How does a small protein grip a helical surface where oily side chains lie among charged and polar ones? Covering nonpolar atoms is generally rewarding, but stripping water from their polar neighbours has a cost. Our target, the LmrA/YxaF-like C-terminal domain-containing transcriptional regulator from Rhizobium, poses this problem to a nanobody.

Here is the target: MTLRETVLEGGSDDRPWLEIYADKIRDIAQNLAHRKRCVGLHLAYGADDETPAAKEAVRIFFLSLRDHLTAILARGLPSEIAEELATDALVRIEGATLMTAVFDESDAMERAIQAAILDATTASR

And here is the starting binder: QVQLQESGGGLVQAGGSLRLSCAASGNTEIYFALGWYRQAPGKEREFVAAINIDGRTAYADSVKGRFTISRDNAKNTVYLQMNSLKPEDTAVYYCASLFNDYWGQGTQVTVSS

The predicted pose of the binder on its target:
Amino acid sequence: MTLRETVLEGGSDDRPWLEIYADKIRDIAQNLAHRKRCVGLHLAYGADDETPAAKEAVRIFFLSLRDHLTAILARGLPSEIAEELATDALVRIEGATLMTAVFDESDAMERAIQAAILDATTASR
Amino acid sequence: QVQLQESGGGLVQAGGSLRLSCAASGNTEIYFALGWYRQAPGKEREFVAAINIDGRTAYADSVKGRFTISRDNAKNTVYLQMNSLKPEDTAVYYCASLFNDYWGQGTQVTVSS
């Protein structure tokens, strides 16, 4: 089940929410590792105080990404916890993207993925 | 294979309207966050508008109130409705995926006085 099929086409993914979350985390991480950069971060780095609309585009990009992860987690967790975990997951994966780009190593990304999944699993107990 | 295809550009008189389309094909991540950029001759490419999968939008100040970005998720297509066009809007308009850094080939918009 793709993100588009889950969100855009009105279909629902009936798998356990934690499985959906783990798949989405890996999907995001693989996209970033393959390109060796996050387009949202690239735009943020290039934005300046003369282009407030570009800053807003970066803001809504990360808001949408966080909200997507939060919606999955909120199937099984309180909304406040889900939002915290989604934020932490993005921190881990974006940080690991930087480490992958700088050192050409994948170990940090795999640990970031596992930590994000573990955080969600732990919170669900 | 990821592809973005723009259409709808052309020549229009000042005060007129055009609607640009960006059809996305390939991976669904390309569809997560789409935007429009434009580049006039001799100028740097500038941000115009963006829309994310959840419907949140952002606009450049120079187009706010005149341009409206929207999406049709069933067709994997994003639209830019451009009203009250000015000669200063003359540019090549590019569709871009903000998540995966993919760009279309561009479509020319020319606004005559």

Every structure and outcome we discuss is a model's prediction rather than a laboratory measurement. Numbering runs sequentially along each chain, not by an antibody scheme. Replacements are always in the binder, and each candidate is built on and compared with the best design so far, the reference.

## Candidate 1

We begin with Glu29Thr/Asp54Arg/Ala58Lys/Ser97Gly. Glu29 and Asp54 hydrogen-bond to target Asn31 and Ser64 respectively, Ala58 rests against target Glu56 and Ala57, and Ser97 has no lasting contact.

After these replacements, the binder is predicted to bind more loosely. No reliable binding geometry emerges, so we cannot single out a cause.

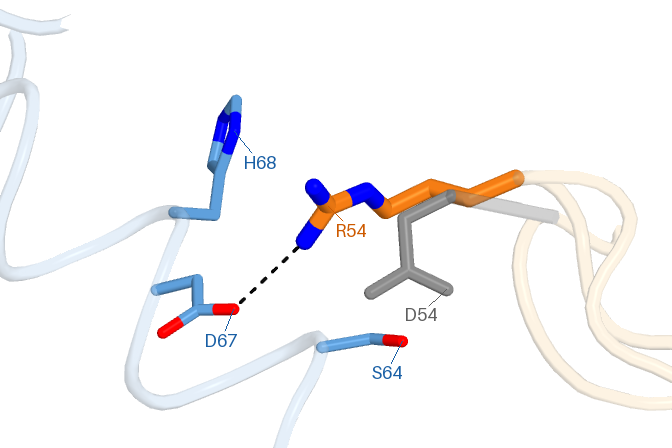
Asp54Arg beside target Ser64, Asp67 and His68, with the old side chain gray, the new one orange and target residues blue. Dashes in these pictures mark polar contacts in a single prediction; the text goes by what most predictions agree on, which may be fewer bonds.

## Candidate 2

Ile53Gln changes a residue in the second binding loop, CDR2, that leans on target Leu3.

Carrying glutamine, the binder is expected to bind less readily. Its placement becomes uncertain, perhaps because an amide suits leucine's oily surface poorly.

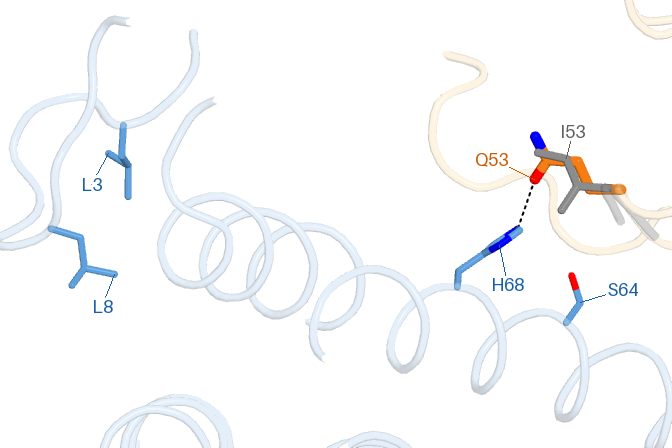
Ile53Gln near target Leu3, Leu8, Ser64 and His68.

## Candidate 3

Consider Glu29Ile/Ala33Leu/Arg56Gln/Phe99Leu. Glu29 bonds to target Asn31 but sits near the like-charged Asp27. Ala33 and Phe99 both touch target Phe61, while Arg56 lies along target Ile60 and Leu63 and salt-bridges to Asp67.

It would seem that this set leaves predicted affinity higher, and it becomes the reference. The binder shifts: Ile29 meets target Ile28 and Asn31, Leu33 covers target Ala57, Ile60 and Phe61, and Leu99 reaches target Val39, Leu43 and Val58. Gln56 keeps only target Ile60. Broader nonpolar contact and less repulsion may outweigh losing the salt bridge and hydrogen bonds to target Ser64, though no replacement can claim the credit alone.

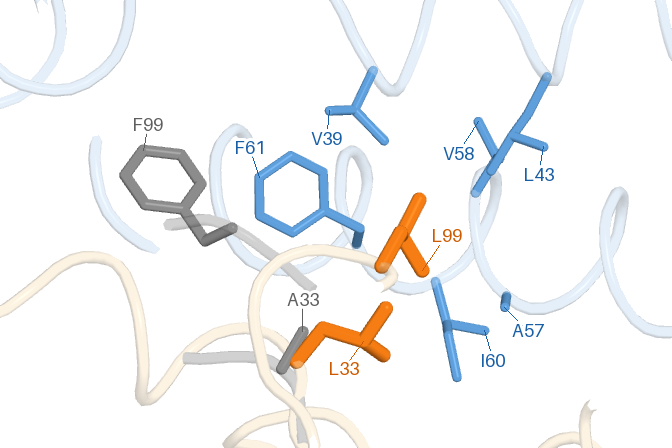
Phe99Leu and Ala33Leu near target Val39, Val58, Ile60 and Phe61, with the old binder laid onto the new pose.

## Candidate 4

Next comes Gly26Phe/Ile29Thr/Leu33Met/Asp101Gln. Gly26 has no regular partner, Ile29 and Leu33 make the contacts we just saw, and Asp101 pairs with target Arg35.

After these changes, modelled binding is looser, with no dependable arrangement. Losing both nonpolar surface and a charge pair could be responsible.

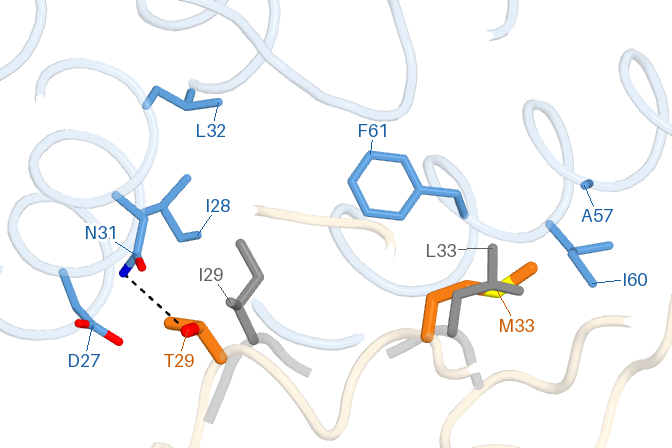
Ile29Thr and Leu33Met near target Ile28, Asn31, Ala57, Ile60 and Phe61.

## Candidate 5

Thr28Gln/Tyr31Leu/Phe32Tyr alters CDR1. Thr28 touches target Val7, Tyr31 touches target Leu3, and Phe32 nestles among target Phe61, Ser64, Leu65 and His68.

So altered, the binder is predicted to bind more readily, and we carry all three forward. Tyr32 keeps those ring contacts and adds hydrogen bonds to target Lys24 and His68. Gln28 only grazes target Thr6, and Leu31 has no stable contact. The new hydroxyl is a plausible explanation, but it is not tested alone.

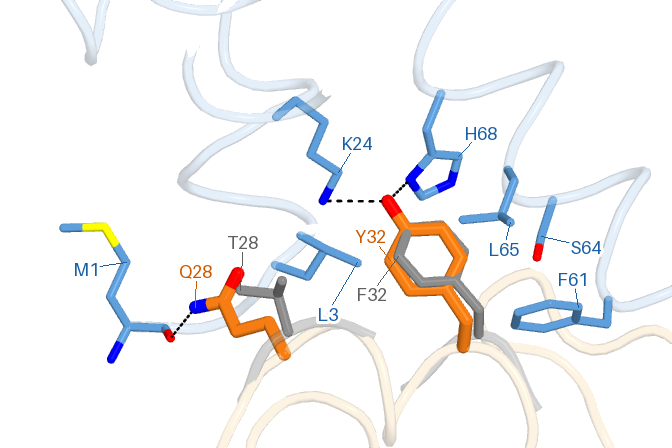
Phe32Tyr and Thr28Gln with target Leu3, Lys24, Phe61, Leu65 and His68.

## Candidate 6

Now take Ile29Leu/Ala50Gln/Asp54Gln/Tyr59Arg. Ile29 lies against target Asp27, Ile28 and Asn31, and Asp54 now bonds to target His68. Ala50 brushes target Ala57 and Ile60, as Tyr59 does target Ala53.

Computed affinity would seem to end up far lower. No trustworthy complex appears, so crowding at binder position 50 is only a guess.

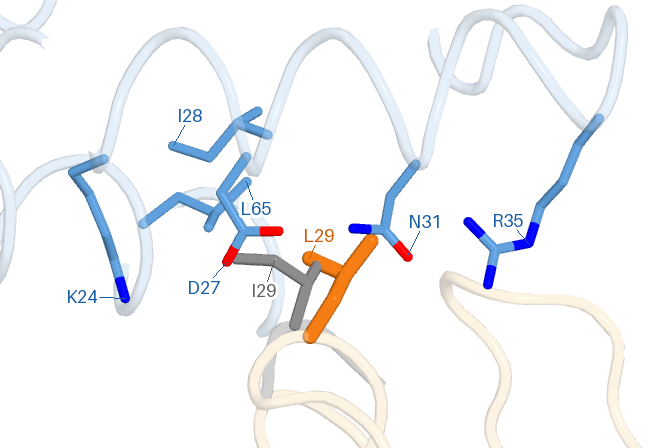
Ile29Leu near target Asp27, Ile28 and Asn31, with the variant laid onto the earlier pose.

## Candidate 7

In Asn52Tyr/Ile53Leu/Asp101Tyr, the outgoing Asn52 hydrogen-bonds to the backbone of target Ile60. Ile53 skims target Leu3, Ser64 and His68, and Asp101 currently pairs with target Arg37.

After the swap, the binder is expected to bind much more loosely. It docks differently, with Tyr52 on target Pro16 and Leu18, Tyr101 on target Asp23, and Leu53 unengaged. The bulky rings probably cannot stand in for the polar anchors.

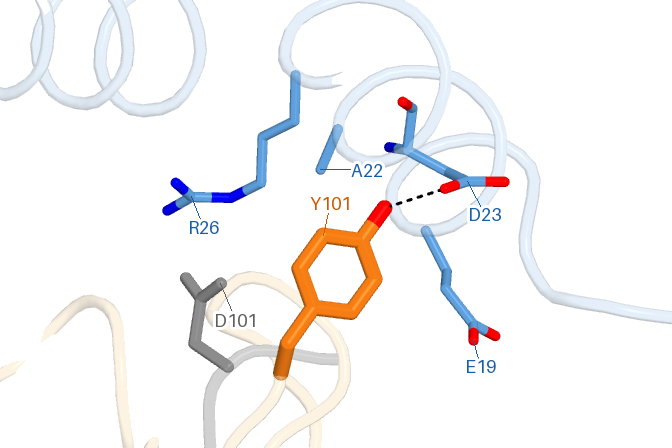
Asp101Tyr near target Glu19, Ala22, Asp23 and Arg26, with the old binder laid onto the new pose.

## Candidate 8

Ile53Thr changes only that light contact with target Leu3, Ser64 and His68.

With threonine, the modelled binder engages far less readily. Thr53 gains a hydrogen bond to target Ser64, while binder Asp54 loses its bond to target His68. As with glutamine, a polar group here may cost more in lost hydration than it repays.

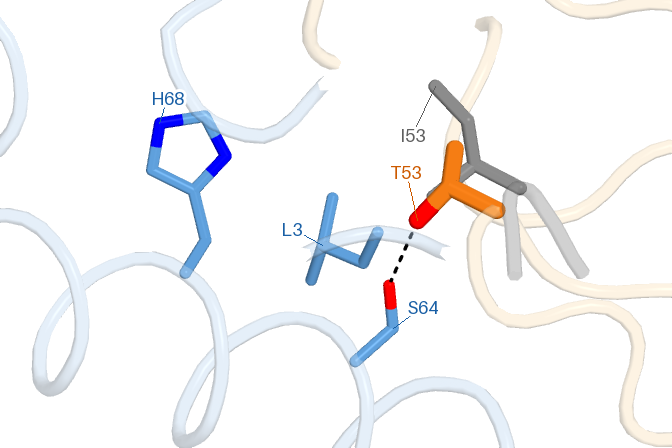
Ile53Thr beside target Leu3, Ser64 and His68.

## Candidate 9

Ile29Thr, now on its own, replaces the side chain spanning target Asp27, Ile28 and Asn31.

This appears to leave predicted affinity lower. Thr29 hydrogen-bonds to target Asp27 and still touches Asn31, but gives up Ile28. That nonpolar contact seems worth more than the new bond.

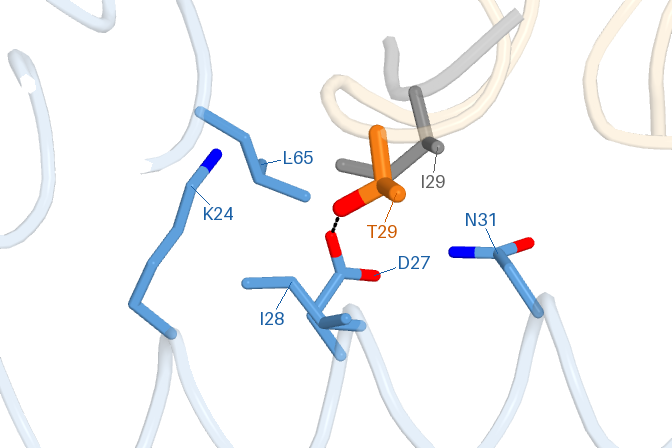
Ile29Thr beside target Asp27, Ile28 and Asn31.

## Candidate 10

We turn to Gln28Val/Asn52Ser/Ile53Leu/Leu99Val. Gln28 and Ile53 make glancing contacts, Asn52 holds target Ile60 and Ser64, and Leu99 now rests on target Phe61.

After these replacements, computed binding is far looser, and the binder finds no convincing position. The shorter Ser52 and Val99 may fail to reach their partners.

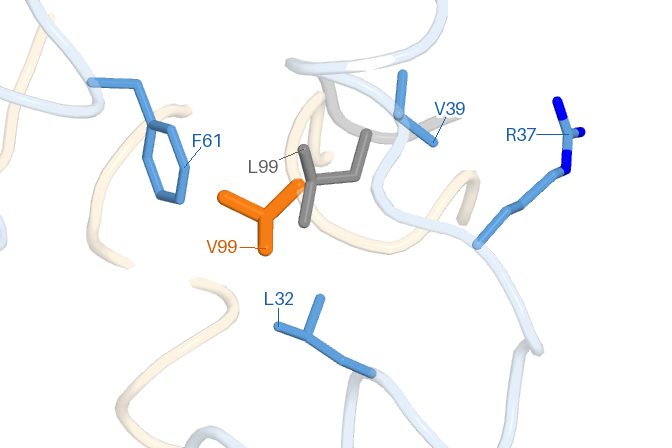
Leu99Val near target Leu32, Arg37, Val39 and Phe61.

## Candidate 11

Here we have Tyr32Leu/Tyr59Asp/Asn100Asp. Tyr32 bonds to target Lys24 and His68, Tyr59 grazes target Ala53, and Asn100 has no consistent partner.

Thus changed, the binder is predicted to bind much less readily. Leu32 touches target Leu8, Ser64 and Leu65 but lacks the hydrogen bonds and the Phe61 contact, and both aspartates scarcely reach the target. Binder Asn27 also loses its bond to target Asn31. Removing the tyrosine plausibly unsettles CDR1, although the added charges may contribute.

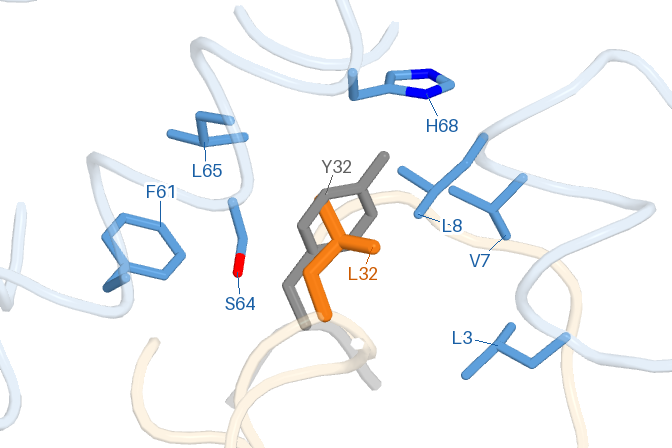
Tyr32Leu among target Leu8, Phe61, Ser64, Leu65 and His68.

## Candidate 12

Leu98Gly removes a CDR3 side chain that makes no sustained contact with the target.

It would seem that this leaves modelled affinity higher, and Gly98 joins the reference. Glycine makes no lasting contact either, but binder Leu99 gains target Val58, and binder Asn27 and Ile30 settle against target Asn31. Binder Gln56 and Ala58 release target Ile60 and Ala57 respectively. The effect looks indirect: a freer backbone may let the loops seat better.

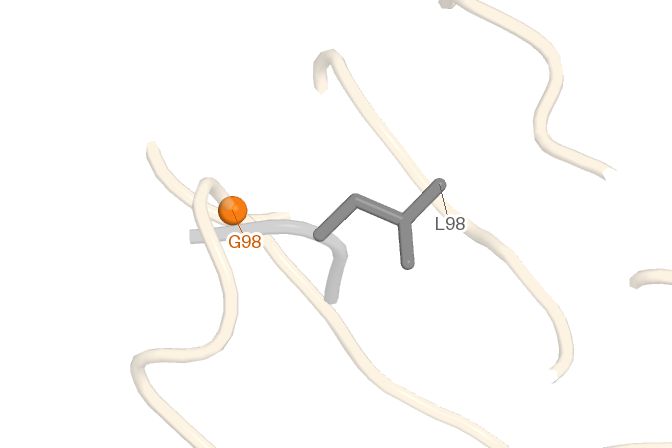
Leu98Gly, with no target residue close enough to draw.

## Candidate 13

Next door, Leu99Tyr replaces a side chain surrounded by target Val39, Val58, Phe61 and Phe62.

After Leu99Tyr, the binder is expected to bind more loosely. Tyr99 trades target Val39 for Leu32 and Cys38, while binder Ile30 leaves target Asn31. This oily patch may prefer leucine to a rigid ring, which also fits the earlier departure of Phe99.

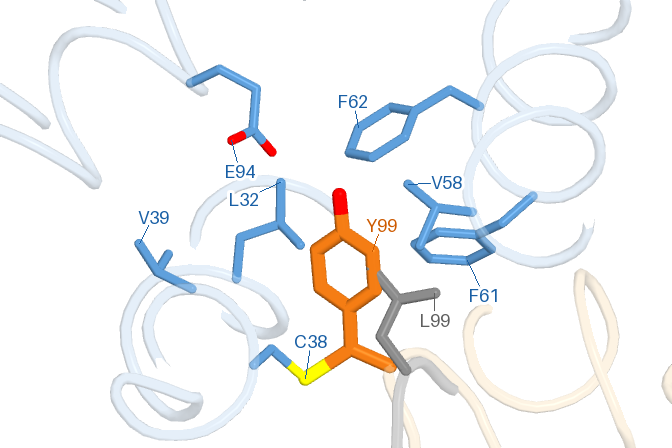
Leu99Tyr among target Leu32, Cys38, Val39, Val58, Phe61 and Phe62.

## Candidate 14

Asn52Phe/Asp54Glu/Asp101Ser changes three polar residues. Their respective target partners are the Ile60 backbone, His68 and, once again, Arg35.

With this set, the binder is computed to bind far less readily. It cannot be placed with confidence, possibly because several anchors are disturbed together.

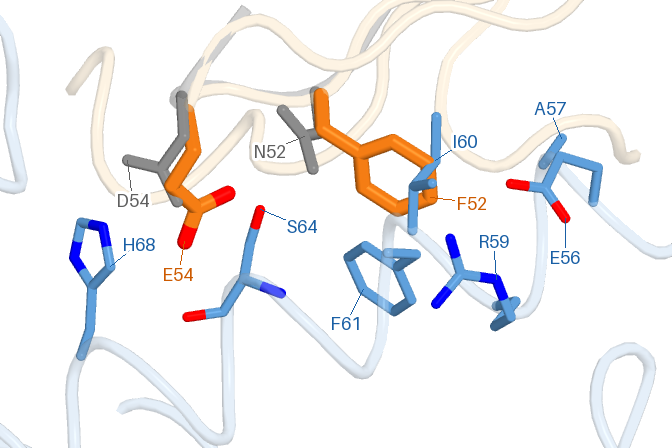
Asn52Phe and Asp54Glu near target Ile60, Ser64 and His68, with the variant laid onto the earlier pose.

## Candidate 15

Ile29Leu/Tyr32Phe/Leu33Ala returns us to CDR1. Ile29 spans target Asp27, Ile28 and Asn31, Tyr32 bonds to target Lys24 and His68, and Leu33 covers target Ala57, Ile60 and Phe61.

Predicted affinity, it seems, falls a long way. Leu29 keeps only target Ile28, and Ala33 only target Phe61. Phe32 adds target Leu3, Val7 and Leu8 but has no hydroxyl to bond with, and binder Asn27 and Ile30 lose target Asn31. The new nonpolar contacts apparently cannot repay these combined losses.

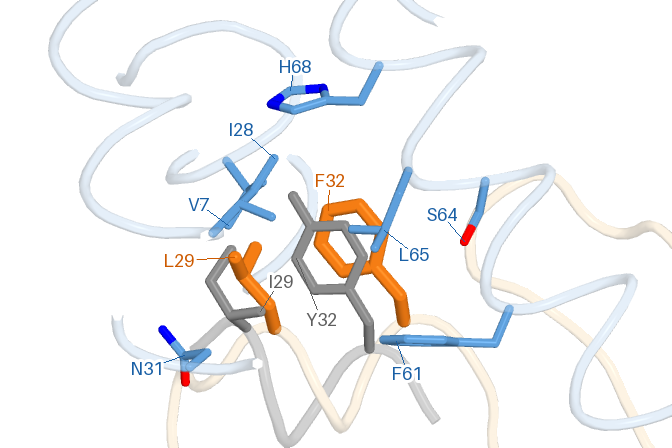
Tyr32Phe and Ile29Leu near target Val7, Ile28, Asn31, Phe61 and His68.

## Candidate 16

Now consider Asn27Asp/Tyr32Ile/Leu33Tyr/Ile53His. Binder Asn27 hydrogen-bonds to target Asp27 and Asn31, Tyr32 and Leu33 share target Phe61, and Ile53 touches target Leu3.

After these replacements, predicted binding is much looser, with no well-defined complex. Placing an acid beside target Asp27 and removing Tyr32 are both suspects, but we cannot separate them from the other changes.

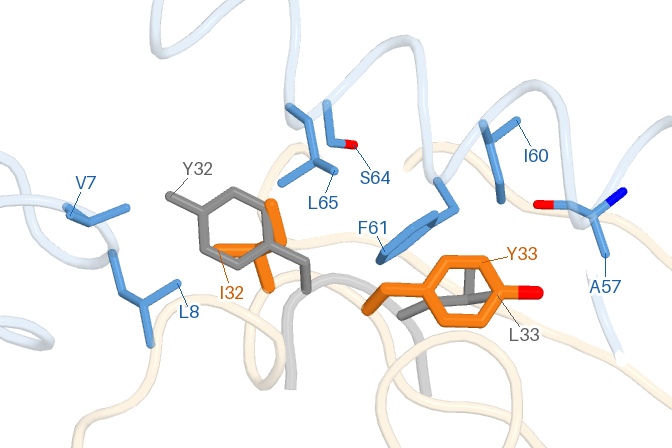
Tyr32Ile and Leu33Tyr near target Ala57, Ile60, Phe61, Ser64 and Leu65.

## What the predictions favor

The best design is candidate 12, predicted to bind far better than the start. It carries Thr28Gln/Glu29Ile/Tyr31Leu/Phe32Tyr/Ala33Leu/Arg56Gln/Leu98Gly/Phe99Leu.

Its sequence is: QVQLQESGGGLVQAGGSLRLSCAASGNQIILYLLGWYRQAPGKEREFVAAINIDGQTAYADSVKGRFTISRDNAKNTVYLQMNSLKPEDTAVYYCASGLNDYWGQGTQVTVSS

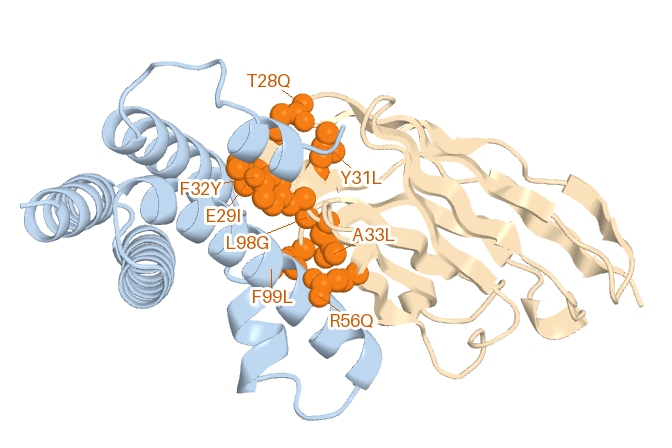
The whole final complex, with the target pale blue, the binder pale orange and side chains that differ from the start as orange spheres.

The predictions favor a nonpolar core around target Phe61, built from leucines at binder positions 33 and 99 and a tyrosine at 32 that also bonds to target Lys24 and His68. They favor isoleucine at binder positions 29 and 53, and glycine at 98. Around that core, the best design keeps binder Asn27, Asn52, Asp54 and Asp101 paired with target Asn31, the Ile60 backbone, His68 and Arg35 respectively, although these positions are only ever changed in groups.

They disfavor tyrosine at binder position 99, disturbing several polar anchors at once, and polar side chains at 29 or 53, even when those make a new hydrogen bond.